The target is a toxin C-terminal domain-containing protein from Clostridium.

Target sequence: MKKKLKNKFEKPVRHPIPKIPPEGYLKINQRSRCGQAIYFNKKTKIYITPDVDQHNGGYWKVAYSPDALNSKSTRLGTYNKDLSKRIGD

Starting nanobody, numbered sequentially along the chain: EVQLVESGGGVVQPGGSLRLSCVASRITVELNIMAWYRQTPGNQRDWLATIRHDDRTKYADSVKGRFTVSRDNAKNTVYLQMNSLRPEDTALYYCRDILRGYWGQGTLVTVSS

In silico complex, binder last:
Amino acid sequence: MKKKLKNKFEKPVRHPIPKIPPEGYLKINQRSRCGQAIYFNKKTKIYITPDVDQHNGGYWKVAYSPDALNSKSTRLGTYNKDLSKRIGD
Amino acid sequence: EVQLVESGGGVVQPGGSLRLSCVASRITVELNIMAWYRQTPGNQRDWLATIRHDDRTKYADSVKGRFTVSRDNAKNTVYLQMNSLRPEDTALYYCRDILRGYWGQGTLVTVSS
Repeated sequence: MKKKLKNKFEKPVRHPIPKIPPEGYLKINQRSRCGQAIYFNKKTKIYITPDVDQHNGGYWKVAYSPDALNSKSTRLGTYNKDLSKRIGD
Repeated sequence: EVQLVESGGGVVQPGGSLRLSCVASRITVELNIMAWYRQTPGNQRDWLATIRHDDRTKYADSVKGRFTVSRDNAKNTVYLQMNSLRPEDTALYYCRDILRGYWGQGTLVTVSS
């Protein structure tokens, strides 16, 4: 009996590191600890940076300050491409 | 498309209270960052309060201790409880999806003696 069971779990889809921020976000002259660009929305006072880990398929780390982006304990979370849905920490 | 509909505004005397509601569609308030703002004529919209997915809140100094933001996830609704209202609280009040910047239509609060 040689039928191999197919792995039923699909791996999370990885996406390229985002280079274009959502509307309203502009690049600032500071980078995350991982060296990624940081973007800021002047109207909402929200900072975002690409989520290089992508463990849960997230696109953006989100926080109230640039430093807070660097730790999951201080950031608001990780979000999808258009910031409409929180994916995780 | 995302819609945010505020209600609960009205005319109230100084020292009074009002509770504003923001009913959301096409977004889930539990999964998002929601906020309240207000605007007086000729001025930009001022941030008042924010509520996170984990119910942690932040307030502008001008309303701290008087206003409370909360939500009801089952009704997909965010609230602003406003106590000890003052004439300077007269404004159009908006809720907002913070990360994407969507606004509701606003609800008018008038505080007058």

Every structure and outcome described here is a computational prediction, with no measurement behind it.

## Step 1: I98T

With I98T in CDR3, the design ranks higher. The starting nanobody cannot be placed reliably on the target, whereas the variant settles with T98 against the target's I46. A smaller, more polar side chain may be easier to fit here, though there are no earlier contacts to compare. This design becomes the baseline, the best so far, on which the next substitution is made.

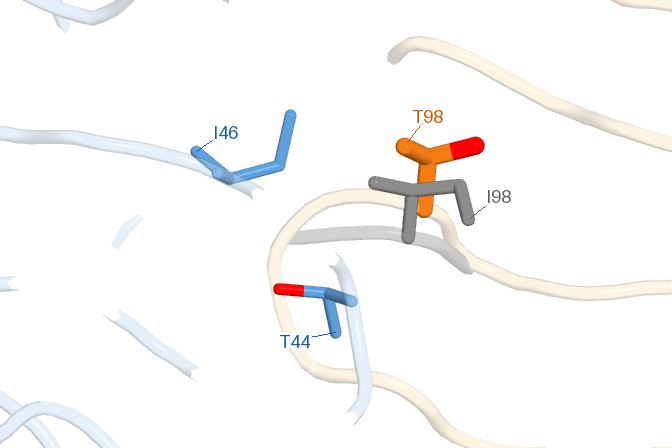
I98T near target T44 and I46, with the old side chain gray, the new one orange and target residues blue. Dashes in these pictures mark polar contacts in a single prediction; the text goes by what most predictions agree on, which may be fewer bonds.

## Step 2: N32K

N32K in CDR1 has a large negative predicted effect. N32 forms a hydrogen bond to the backbone of target S84, and with lysine the binding mode becomes uncertain. A long, positive side chain may be unwelcome near the target's K85. The baseline keeps N32.

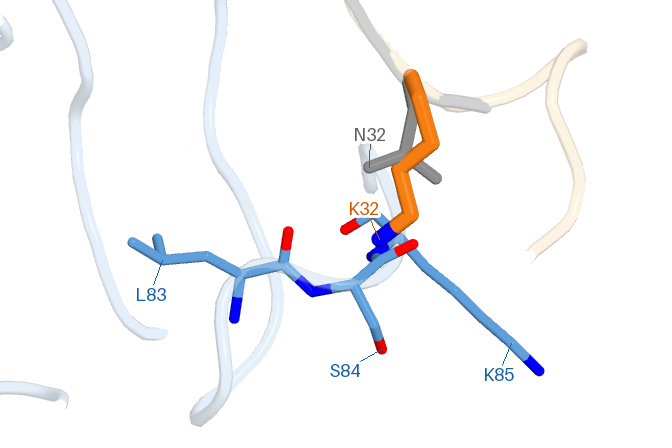
N32K laid onto the earlier design's pose, with target L83, S84 and K85.

## Step 3: L31S/R52K

The pair L31S/R52K ranks far lower and is dropped. In the baseline, L31 of CDR1 lies against target K85 and shares a backbone hydrogen bond with target R86, while R52 of CDR2 rests on target L76. The variant has no dependable placement. Serine gives up most of leucine's nonpolar surface, a plausible cost, but the two substitutions cannot be judged separately.

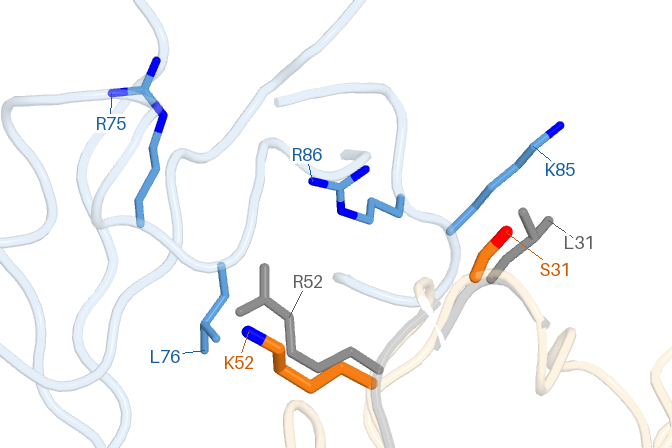
L31S/R52K with target R75, L76, K85 and R86.

## Step 4: H53Y

Predicted binding is reduced by H53Y in CDR2. H53 both leans against target R86 and hydrogen-bonds to it, while the tyrosine variant finds no clear position. The larger ring probably cannot reproduce the geometry of histidine's ring nitrogens, so H53 stays.

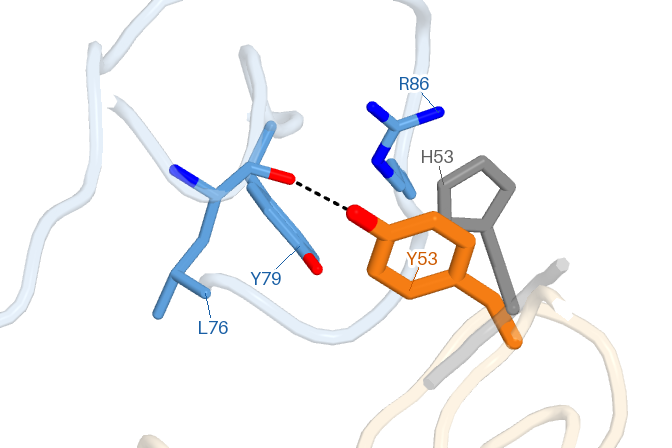
H53Y with target L76, Y79 and R86.

## Step 5: L31P/R96P

L31P/R96P ranks much worse and is discarded. Before the change, L31 meets target K85 and R86, and R96 of CDR3 donates a hydrogen bond to the backbone of target K43. Afterward, the complex cannot be modelled with confidence. Proline has no backbone NH, restricts loop shape and cannot replace arginine's donor group, so either substitution could be responsible.

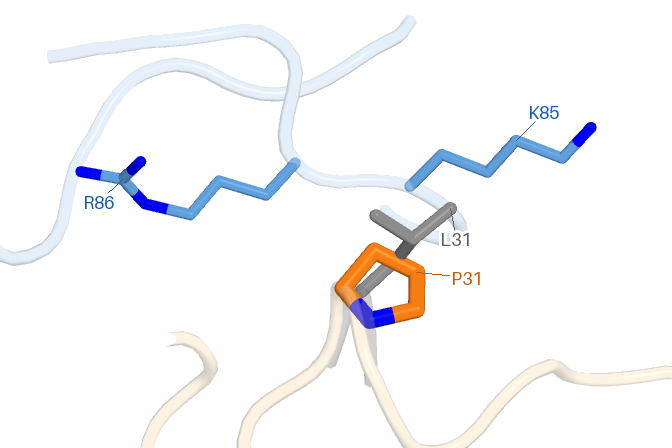
L31P laid onto the earlier design's pose, with target K85 and R86.

## Step 6: R52E

For R52E, the predicted effect is positive. Arginine lies against target L76, whereas glutamate makes a hydrogen bond to target Y64. A carboxylate is a good acceptor for a tyrosine hydroxyl, and a negative charge may also suit a target rich in lysine and arginine. E52 joins the baseline.

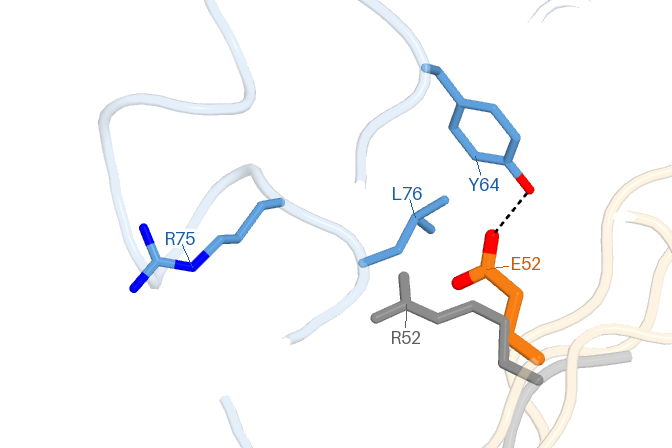
R52E with target Y64, R75 and L76.

## Step 7: L31E

L31E sends the design far down the ranking. Leucine's contact with target K85 and its backbone bond with target R86 give way to a backbone hydrogen bond involving target Y79 and side-on contact with R86. The binder's H53 also gains contact with target L76.

These shifts suggest a rearranged interface that fits less well. Nearby positive charges do not guarantee that an acid will help, and leucine may be valuable because it covers the hydrocarbon stem of K85. L31 is retained.

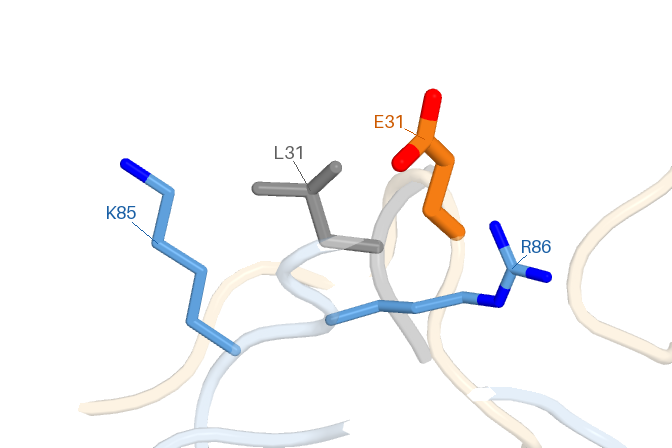
L31E with target K85 and R86.

## Step 8: I27L/N32A

Predicted binding is improved by I27L/N32A, both in CDR1. Position 27 only grazes target S84 before and after, while A32 loses asparagine's hydrogen bond to that residue and makes no lasting contact. The contacts do not explain the gain, and neither substitution can be credited alone. Both are carried forward.

The bond from N32 is evidently dispensable here, which suggests that lysine's size or charge was the problem in step 2.

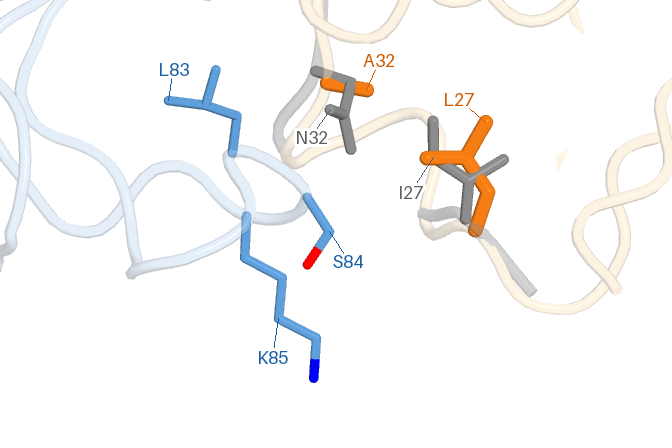
I27L/N32A with target L83, S84 and K85.

## Step 9: L99M

With L99M in CDR3, predicted binding is sharply reduced. L99 nestles among target I46, V62, Y79 and L83, and a backbone hydrogen bond links it to target Y25. Methionine leaves the placement unresolved. It is also hydrophobic, but its flexible, unbranched chain may fill this pocket less snugly. The baseline keeps leucine.

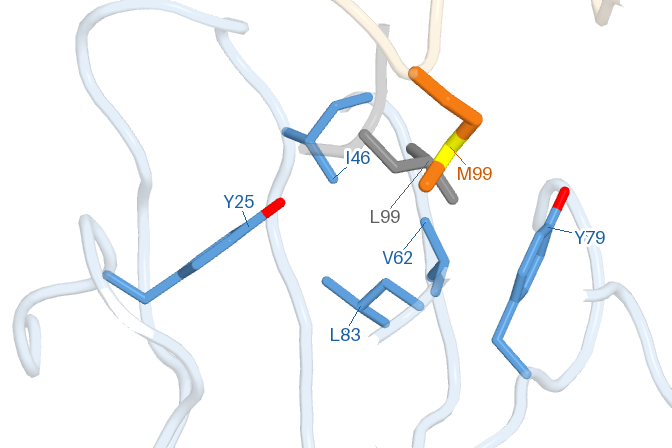
L99M with target Y25, I46, V62, Y79 and L83.

## Step 10: T98H

T98H leaves predicted binding essentially unchanged. Histidine rests against target I46 just as threonine does, so there appears to be room for a ring but little to gain from it. T98 remains in the baseline.

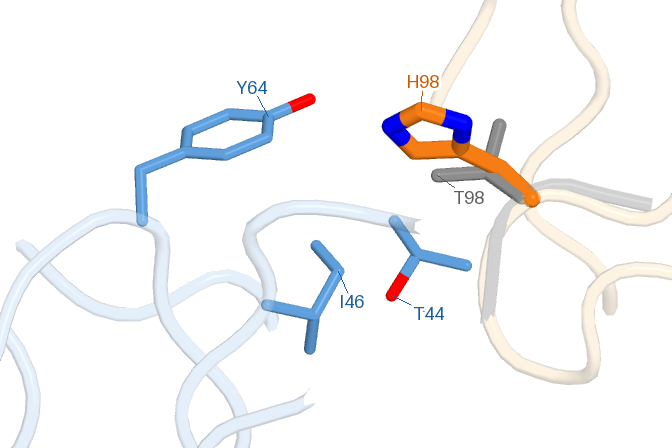
T98H with target T44, I46 and Y64.

## Step 11: T98V/L99W

The design carrying T98V/L99W ranks far worse and is set aside. With no reliable binding mode, it retains neither T98's contact with target I46 nor L99's seat in the pocket. Tryptophan may be too bulky for that space, although valine, a branched nonpolar residue like the original I98, could also contribute.

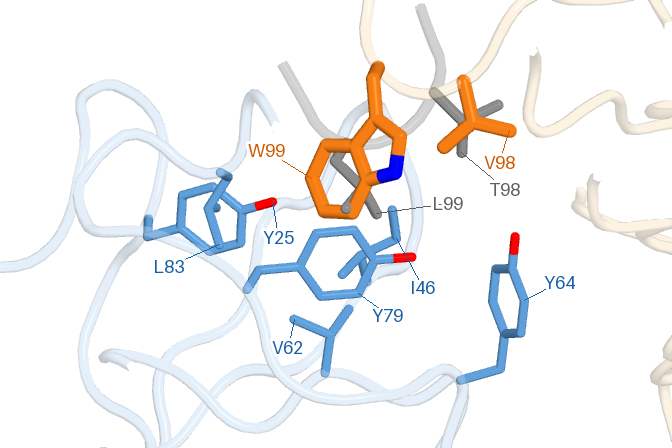
T98V/L99W with target Y25, I46, V62, Y64, Y79 and L83.

## Step 12: E52R

The reversal E52R ranks lower. In the current baseline, E52 hydrogen-bonds to target Y64 and lies against both Y64 and L76, while arginine keeps only the L76 contact. This agrees with step 6 and points to the Y64 interaction as glutamate's likely advantage. E52 stays.

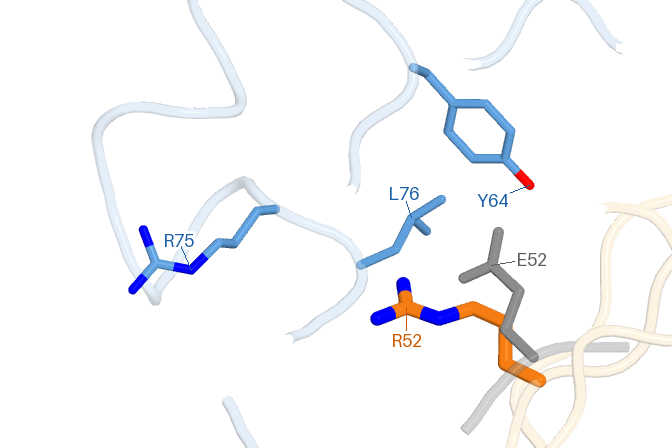
E52R with target Y64, R75 and L76.

## Step 13: L27G/R100N

The predicted effect of L27G/R100N is strongly negative. In the baseline, L27 merely brushes target S84, while R100 of CDR3 lies along target L83 and S84. The variant cannot be positioned with any certainty. Asparagine may be too short to cover that loop, and glycine may loosen CDR1, but their effects are not separated. Neither is kept.

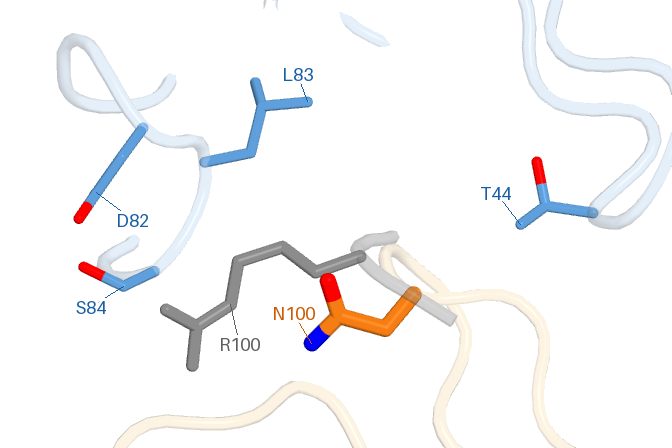
R100N with target T44, D82, L83 and S84.

## Step 14: D54G/T98G

D54G/T98G ranks better and becomes the baseline. Position 54 in CDR2 has no persistent target contact with either residue. At position 98, threonine's contact with target I46 fades to glycine's light touch on T44 and I46.

Added contact therefore does not account for the gain. Glycine's backbone freedom might let either loop settle more comfortably, perhaps helping the neighboring H53 or L99, but the source of the benefit remains open.

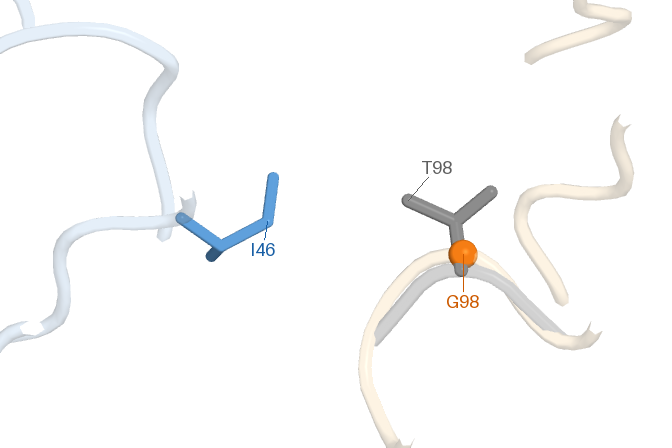
T98G with target I46.

## Step 15: T50N

After T50N in CDR2, the design ranks about the same. Threonine hardly reaches target Y64, while asparagine forms a hydrogen bond with it. The new bond may only repay the cost of taking a polar group out of water, and E52 already engages this tyrosine. T50 is kept.

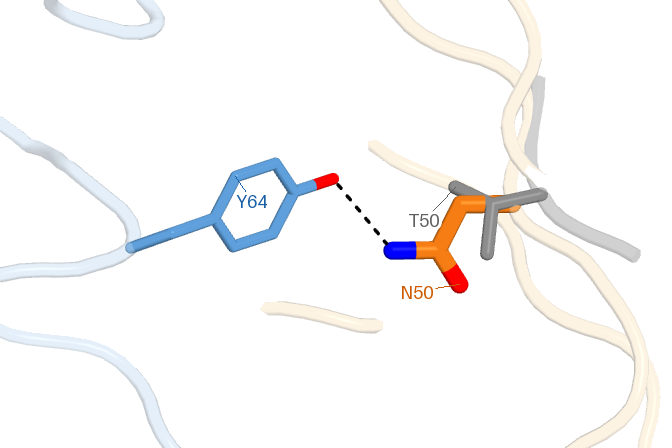
T50N with target Y64.

## Step 16: L99F

L99F ranks much lower. Leucine's contacts with target I46, V62, Y79 and L83 and the backbone bond to Y25 give way to an uncertain placement. Together with the methionine result, this suggests that the pocket selects for shape as well as hydrophobicity, and that a flat ring fits it poorly. L99 stays.

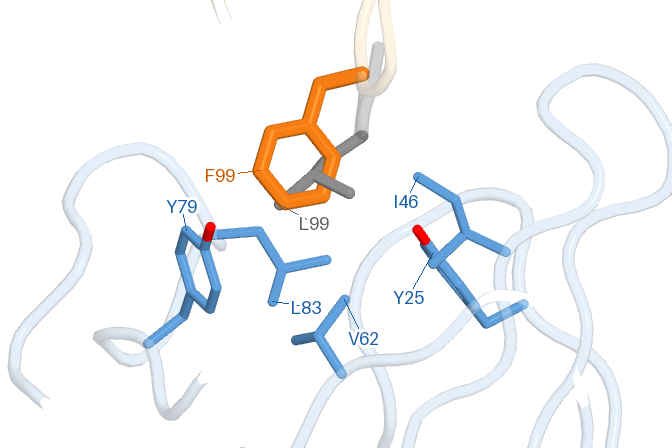
L99F with target Y25, I46, V62, Y79 and L83.

## Step 17: K58W/L99H

Predicted binding is greatly reduced with K58W/L99H. K58 of CDR2 has only marginal contact with target Y64, whereas L99 fills the hydrophobic pocket, and the variant yields no trustworthy complex. A polar ring in that pocket is the likelier cause, given the other substitutions at 99, but W58 is not tested alone. The baseline stands.

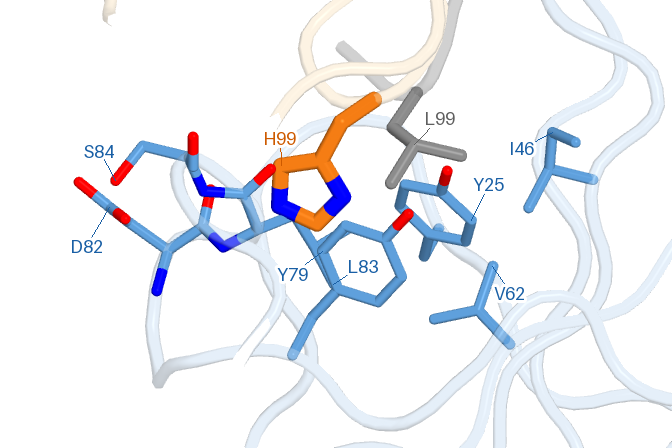
L99H laid onto the earlier design's pose, with target Y25, I46, V62, Y79, D82, L83 and S84.

## The resulting design

The best design is the one from step 14, which differs from the start by I27L/N32A/R52E/D54G/T98G relative to its first baseline, or I27L/N32A/R52E/D54G/I98G relative to the original nanobody. It ranks far higher than the start, and its interface is predicted with confidence.

Final sequence: EVQLVESGGGVVQPGGSLRLSCVASRLTVELAIMAWYRQTPGNQRDWLATIEHGDRTKYADSVKGRFTVSRDNAKNTVYLQMNSLRPEDTALYYCRDGLRGYWGQGTLVTVSS

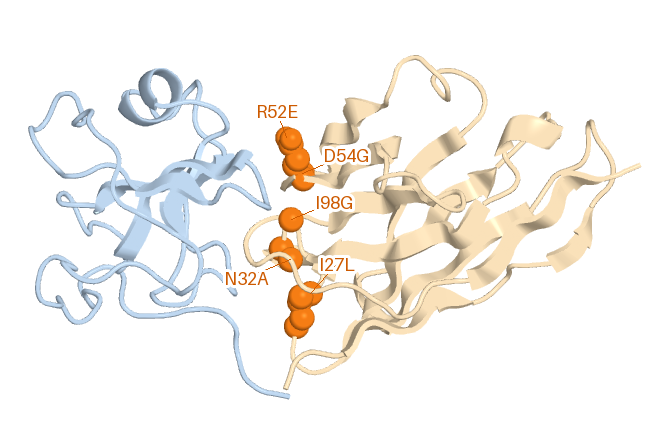
The final complex, with the target pale blue, the binder pale orange and side chains that differ from the start as orange spheres.

## What this target wants

The predictions favor leucine at binder position 99, seated among target I46, V62, Y79 and L83, with a backbone hydrogen bond to Y25. Every design that replaces it ranks far lower, even with methionine or phenylalanine as the sole change.

In CDR2, they favor glutamate at 52 to engage target Y64 and L76, and histidine at 53 to meet target R86. In CDR1, leucine at 31 suits target K85 and R86, while I33, never varied, rests against target L76. The binder's R96 reaches the backbone of target K43, and its R100 covers target L83 and S84. Both arginines appear worth keeping, although each is changed only as part of a pair.

Small residues are accepted at binder positions 32, 54 and 98, where the best design makes little or no contact. The predictions argue against glutamate at 31, lysine at 32, arginine at 52 and tyrosine at 53. They also suggest that an extra hydrogen bond, as at position 50, need not improve a design.